# Editing a minibinder against antibiotic biosynthesis monooxygenase

The surface we are looking at belongs to an antibiotic biosynthesis monooxygenase from Nitrososphaera. It spans a helical stretch, a proline-bearing loop and neighbouring strands, and a 77-residue minibinder covers it with two helices. Every structure and binding outcome here is a computed prediction, and none comes from an assay.

Here is the target: MALADQLVEKRALLEGMVFVAIADIELKKGKEEEFKKWFLQSNRVLARQDGFIARKLLKSPNGSQHRIMVIMESKEAFAKMHTTSEHAKLHTEALAFMARPPKISAYDSVS

And here is the starting binder: DELRRLLRRLERYLDRMLEELVRAVRRERRKGGSKEEAKRLARFYRAYFDNYRDFFEELIRDMEREDRERRRRRRRR

Predicted structure:
């Protein structure tokens, strides 16, 4: 892909309206490295979904708090992703790593 | 209509998710897990399902509201 095409693609992403879902999670003790490995693999599966932009595992720089951030082109794309068997399987697998039920919130971009 | 079909599919997904969580608890019990461990896991999955269902019900209401507003703008013009 030519550099100019990459810059245009990056600019379009930044200028488009997006839907962001954030899950506050707490991992079981000793499971962080295994979860990171699983998470990277799960991203490869989910990246094929229509309207998928990005999915990141975040950690507080000075703490142990983790968050999962999912960025989709729309809330409709987010909802459609959840209707797939691939997502359902991954969702169930992720819960095995959790010390407590994740809390989920969502945001429409305003700019 | 496309939105109505999506909402029906999402409802079925939530039903299947609950079934999968029940199956996960039963699998733990069959692996020799104690009854108390199975009960703890069931409470965890039930709480998670309730939170997730509430999240999606709100998301569905938002999508329905936005669809109604789009239809009103077209008709009002």
């Amino acid at each position: 892909m030519a550099l100019a095409d990459q810059l245009v693609e990056k600019r379009a992403l930044l200028e488009g309206m997006v839907f962001v879902a954030i899950a506050d999670i707490e991992l079981k003790k000793g499971k962080e490295e295994e979860f990171k490995k699983w998470f990277l693999q799960s991203n490869r599966v989910l990246a094929r979904q229509d309207g998928f932009i990005a999915r990141k595992l975040l950690k507080s720089p000075n703490g142990s708090q983790h968050r999962i951030m999912v960025i989709m082109e729309s809330k409709e794309a987010f909802a459609k992703m959840h209707t797939t068997s691939e997502h359902a399987k991954l969702h169930t697998e992720a819960l095995a790593f959790m010390a407590r039920p994740p809390k989920i919130s969502a945001y429409d971009s305003v700019s | 209509d496309e939105l109505r079909r999506l909402l029906r599919r999402l409802e079925r997904y939530l039903d299947r998710m609950l079934e999968e969580l029940v199956r996960a608890v039963r699998r733990e019990r069959r692996k020799g897990g104690s009854k108390e461990e199975a009960k703890r896991l069931a409470r965890f999955y039930r709480a998670y399902f309730d939170n997730y269902r509430d999240f999606f019900e709100e998301l569905i209401r938002d999508m329905e509201r936005e669809d109604r507003e789009r239809r009103r703008r077209r008709r009002r013009r």

We compare each mutant with the working design, the best one so far. Edits always belong to the binder.

## M63Y

We begin with M63Y, and predicted affinity falls sharply. In helix 2, M63 lies against target K75 and E76. With tyrosine, the model cannot place the binder reliably, so we have no new contacts to inspect. A rigid ring may fit poorly where a flexible chain can adapt.

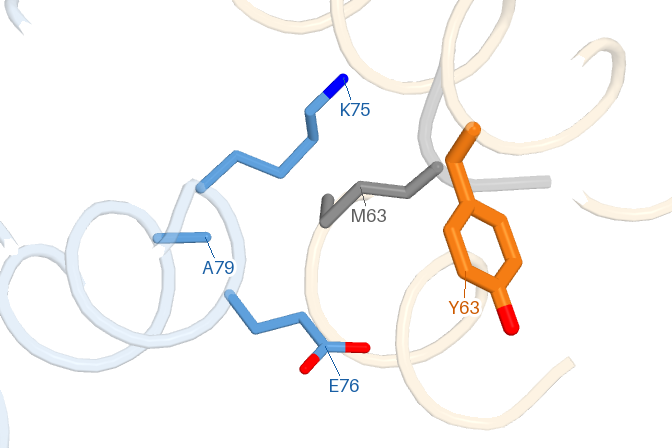
Here is M63Y near target K75, E76 and A79, with the old side chain gray, the new one orange and target residues blue. Here and below, any dashes link polar atoms that lie close in one sampled model; the text follows the consensus of the predictions, so the two can differ.

## F44I/E66R

F44I/E66R is far less likely to bind, by the model. Both edits are in helix 2, where F44 covers target M98, R100 and P101, and E66 forms a salt bridge with target K75. No dependable complex emerges. Losing the ring or facing lysine with another positive charge could each be costly.

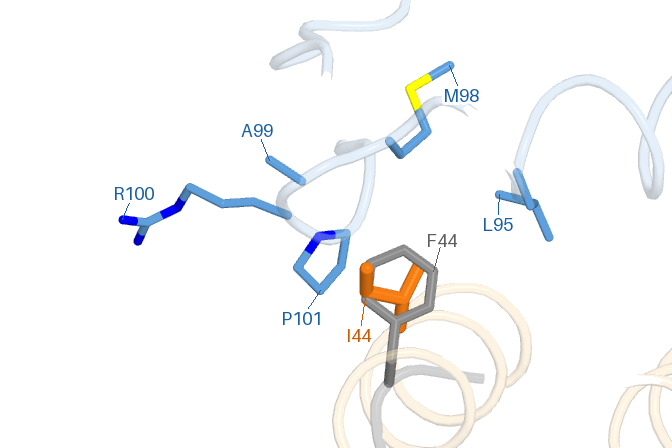
F44I is shown beside target L95 and the loop from M98 to P101.

## Y48H/N51Q

Y48H/N51Q, also in helix 2, is predicted to bind better. Histidine keeps the tyrosine's hydrogen bond to target H91 and its packing on L95 and P102. N51 only grazes the target's prolines, whereas Q51 hydrogen-bonds to the backbone of P102 and I104 and rests on K103. Glutamine's extra reach is a plausible explanation, though we cannot separate the edits. Both enter the working design.

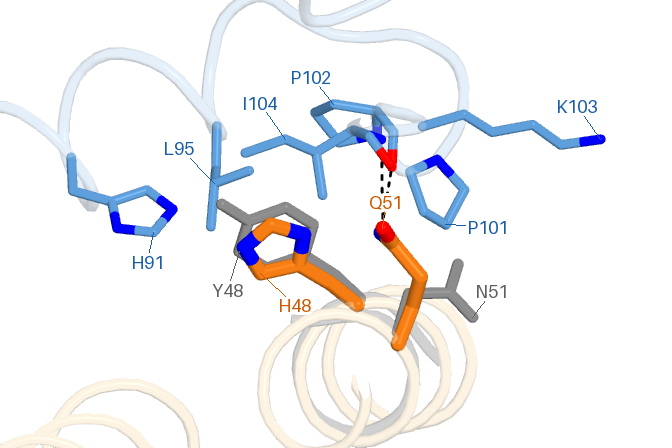
Y48H and N51Q appear with target H91, L95 and P101 through I104.

## R9V/H48L

With R9V/H48L, the modelled interaction gets much weaker. R9, in helix 1, hydrogen-bonds to target T83, as H48 does to target H91. Neither replacement side chain can make such a bond, which may be why the model finds no convincing arrangement.

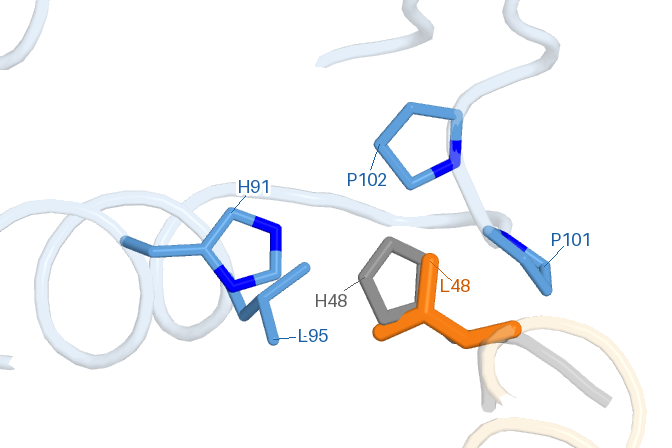
H48L is drawn among target H91, L95, P101 and P102.

## R9Y/Q51D

R9Y/Q51D is inferior by the score. Y9 still leans on target T83 but drops the hydrogen bond, and D51 loses steady contact altogether. Aspartate is shorter than glutamine and cannot donate a hydrogen bond to a backbone carbonyl, so it probably suits this stretch poorly.

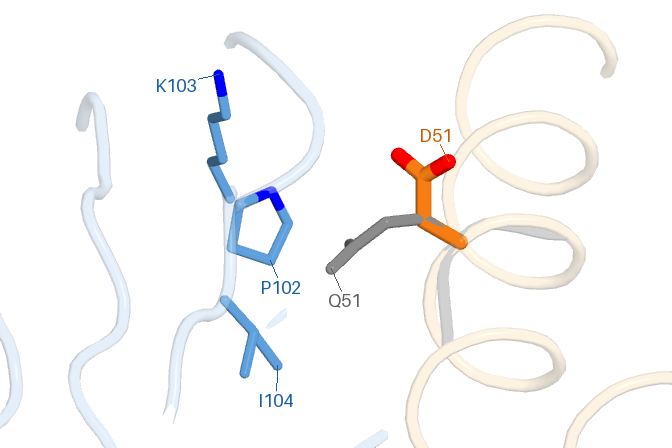
This view shows Q51D beside target P102, K103 and I104.

## R9Q/R16K

For R9Q/R16K, both in helix 1, predicted affinity is about level. Q9 stays against target T83, shedding both the hydrogen bond and a like-charge approach to target K80, perhaps an even trade. K16 gives up a marginal touch on T83, while binder R70 gains a salt bridge with target E76. We keep the working design.

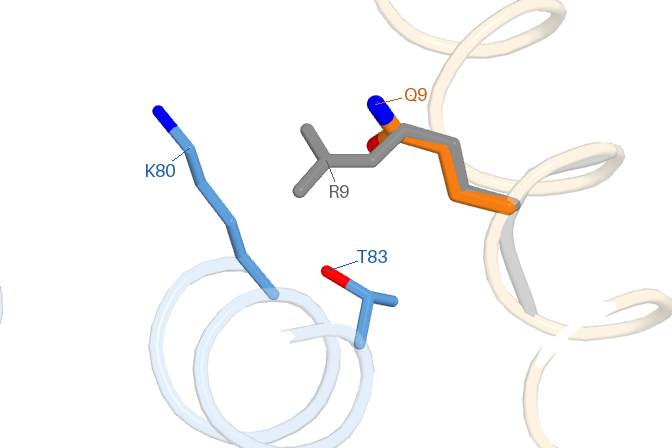
R9Q is shown with target K80 and T83.

## Y13S/Y52T

Y13S/Y52T is superior by the score. Before the edits, Y13 in helix 1 packs against target H82 and hydrogen-bonds to H91, while Y52 in helix 2 bonds to H82 and contacts H91 and I104. Afterwards, S13 just brushes H82 and T83, and T52 has no lasting contact.

These losses do not explain the gain. Possibly two bulky rings crowd the target's histidines. We carry both edits forward.

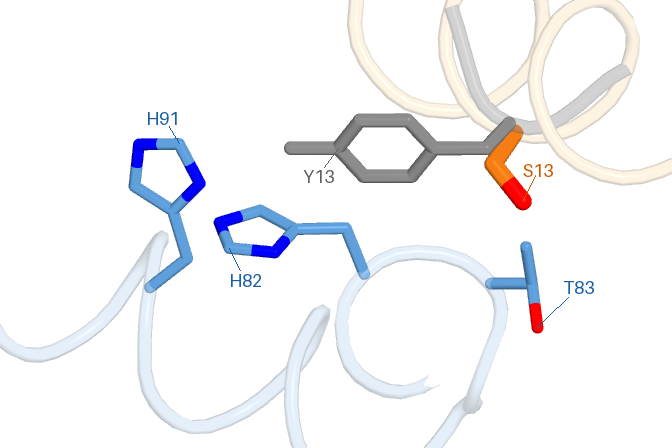
Y13S appears next to target H82, T83 and H91.

## L6F/F55L

Predicted affinity drops steeply for L6F/F55L. In helix 1, F6 keeps leucine's contacts with target A79 and K80 but loses E76. In helix 2, F55 spans target F78, I104 and A106, whereas L55 reaches only F78. The ring may be needed to bridge the target's helix and strand, though either edit could be responsible.

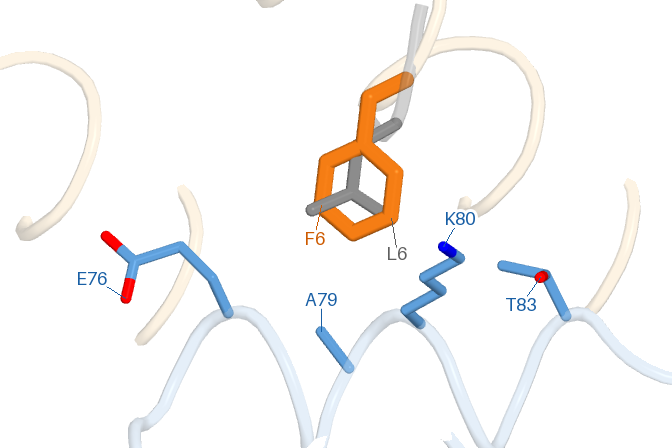
L6F is drawn against target E76, A79, K80 and T83.

## L59E/E66D

L59E/E66D is predicted to bind much worse. L59, in helix 2, nestles against target F19 and K75. E59 keeps the F19 contact and forms a salt bridge with K75, while the shorter D66 loses its own bridge to that lysine. So the ion pair simply moves, and a charge now sits beside an aromatic ring, where shedding water is probably expensive.

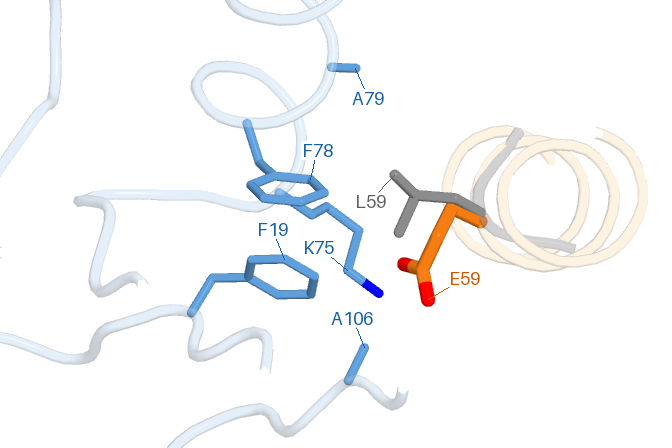
L59E is shown amid target F19, K75, F78, A79 and A106.

## M17Q

M17Q makes the modelled interaction weaker. In the working design, M17 in helix 1 rests on target H91, but glutamine only skims A88 and H91. Since this edit comes alone, we can reasonably infer that methionine's nonpolar packing helps in this setting.

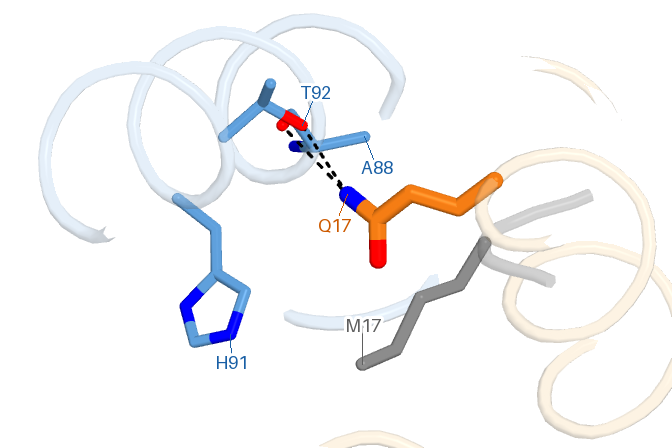
Here is M17Q near target A88, H91 and T92.

## L6Y/R70Y

By the model, L6Y/R70Y is much less likely to bind. Of leucine's partners on the target, E76, A79 and K80, Y6 retains only K80. Y70, in helix 2, gives up the salt bridge to E76. Again a ring at position 6 accompanies reduced packing, although the lost ion pair may matter too.

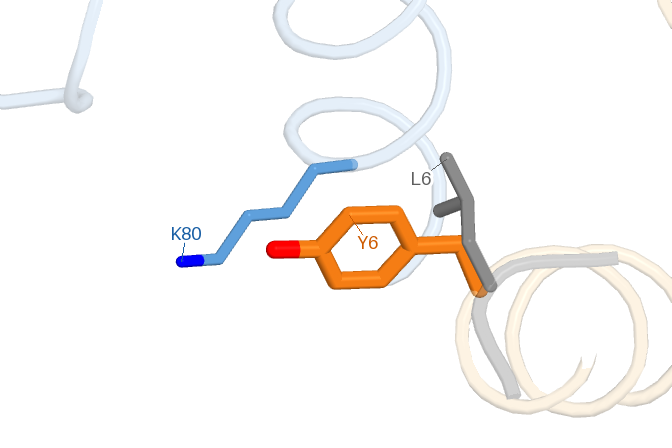
L6Y is shown beside target K80, with the old binder laid onto the new pose.

## R16W/F55I

R16W/F55I is predicted to bind worse. W16 trades a faint touch on target T83 for packing on A88. I55, however, holds only target I104, letting go of F78 and A106, and binder F56 also loses F78. As with leucine, an aliphatic side chain at 55 seems unable to span this patch.

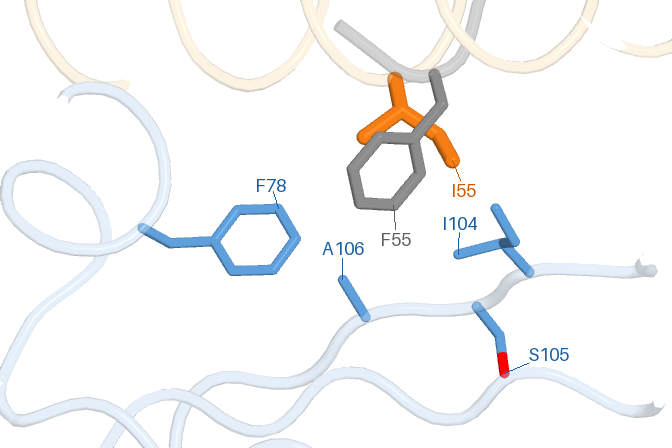
F55I appears with target F78, I104, S105 and A106.

## M63F

Predicted affinity falls with M63F. Phenylalanine touches the same target residues as methionine, K75, E76 and A79, but look at its neighbours: binder F56 loses target F78, and binder L59 loses target F19. The ring may disturb the nearby packing, which would also fit the tyrosine result.

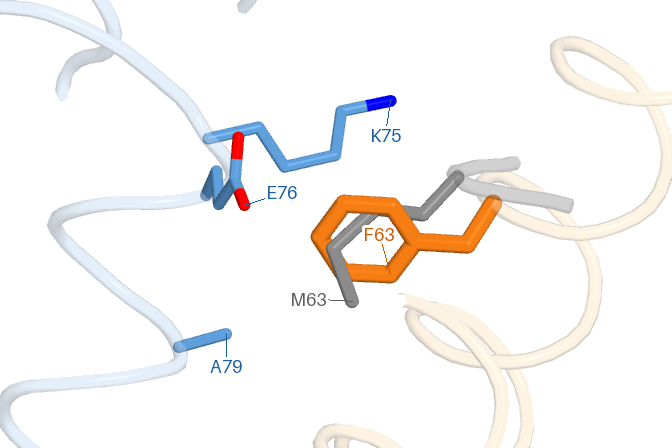
M63F is drawn beside target K75, E76 and A79.

## E2R

With E2R, the modelled interaction gets stronger. E2, at the start of helix 1, has no steady partner, whereas arginine forms a salt bridge with target E76. The helix's other contacts shift: L10 gains target A79 and H82, and M17 gains A88, while L6 loses E76 and R9 its bond to T83. Complementary charge is the likely reason for the improvement, and E2R joins the working design.

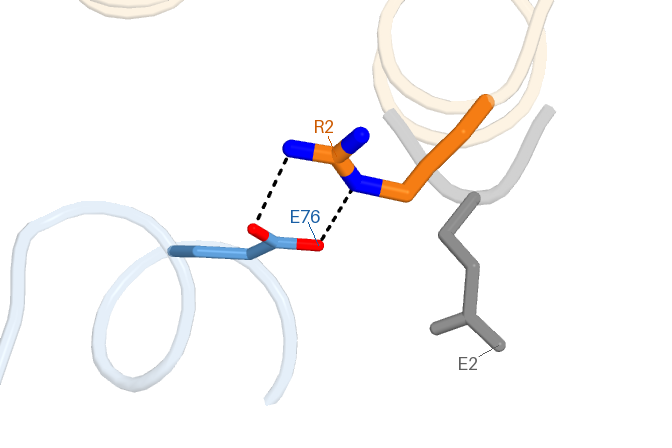
E2R is shown with target E76, with the old binder laid onto the new pose.

## L10F/F56W

L10F/F56W is far inferior by the score. F10 keeps target H82 and T83 but loses A79, while W56 touches F78, A79 and H82 just as phenylalanine does. Farther along, binder M17 comes away from target A88, H91 and T92. The larger side chains may wedge helix 1 off the surface.

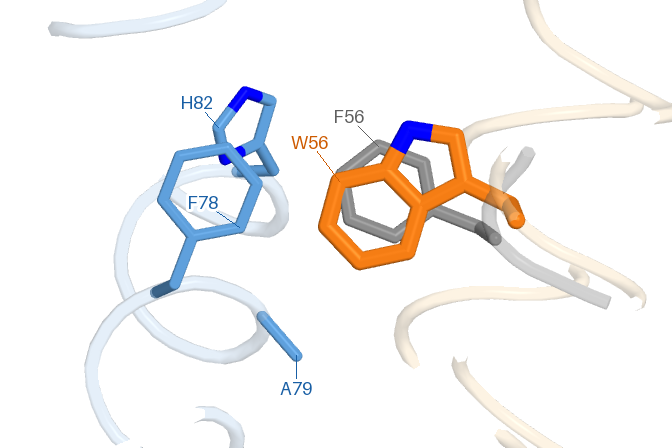
F56W appears against target F78, A79 and H82.

## L10I/L41A

L10I/L41A leaves predicted affinity essentially unchanged. I10 retains target A79 and H82 and loses T83, to which binder R9 regains its hydrogen bond. Position 41, in helix 2, has no steady target contact before or after. A similarly sized side chain seems acceptable at 10, but neither edit is kept.

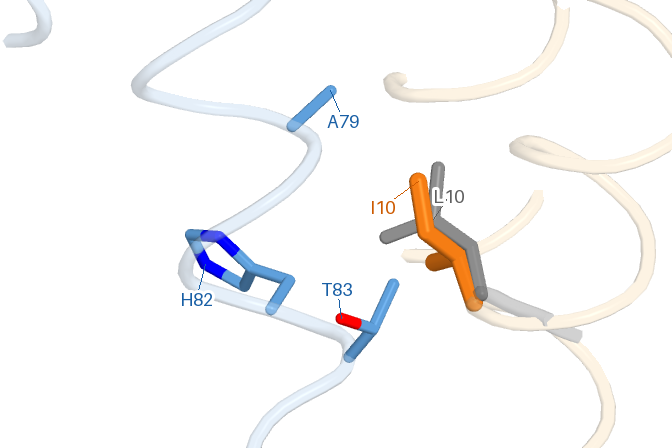
L10I is drawn with target A79, H82 and T83.

## M17Q/E19D

M17Q/E19D is predicted to bind about as well as the working design. This time Q17 preserves methionine's packing on target A88 and T92 and hydrogen-bonds to H91. Position 19, also in helix 1, makes no steady contact either way. The new bond may offset glutamine's earlier cost, but both E19D and E2R are now present, so the cause is uncertain. The working design stays.

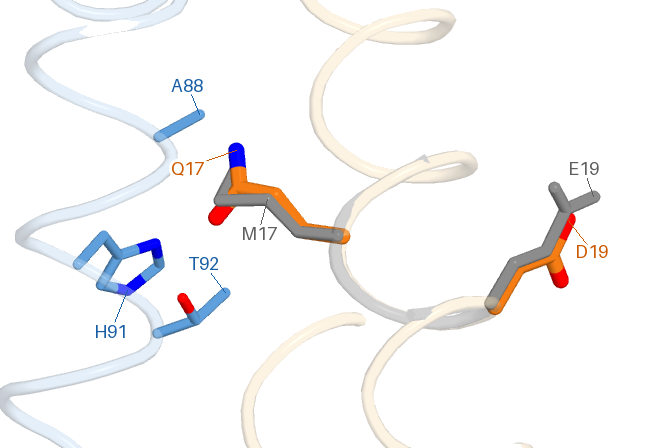
M17Q and E19D are shown with target A88, H91 and T92.

## What this target wants

The best design carries E2R/Y13S/Y48H/N51Q/Y52T and is predicted to bind far better than the start.

Its sequence is: DRLRRLLRRLERSLDRMLEELVRAVRRERRKGGSKEEAKRLARFYRAHFDQTRDFFEELIRDMEREDRERRRRRRRR

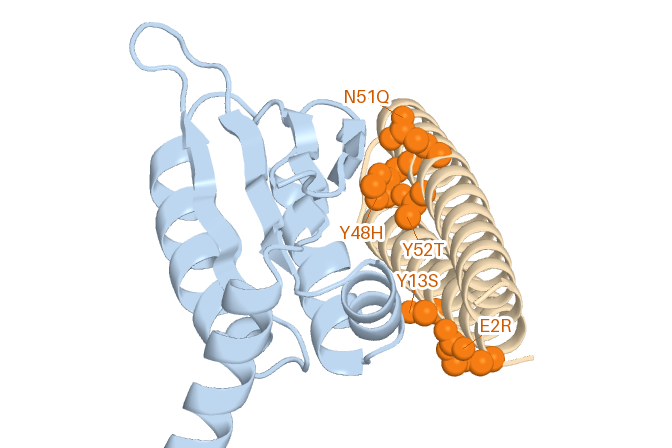
The whole final complex has the target pale blue, the binder pale orange and the side chains that differ from the start as orange spheres.

The predictions favor a closely fitted nonpolar core. Binder F55 spans target F78, I104 and A106, with F56 beside it, L59 on target F19 and flexible M63 on K75 and E76. Leucine suits 6, and leucine or isoleucine suits 10, both against target A79. F44 covers the target loop, and M17 lies over target H91, where glutamine is tolerated in only one setting.

Around that core, they favor polar groups with the right reach and charge: binder R2 for target E76, E66 for K75, H48 for H91 and Q51 for the P102 backbone. Small polar residues at 13 and 52, tested together, are preferred to tyrosines.

They argue most directly against rings at 63 and an acid at 2. With less certainty, because those edits come in pairs, they also discourage extra bulk at 6, 10 and 56, removing the rings at 44 and 55, a charge at 59, and sacrificing the polar contacts at 48, 51 and 66.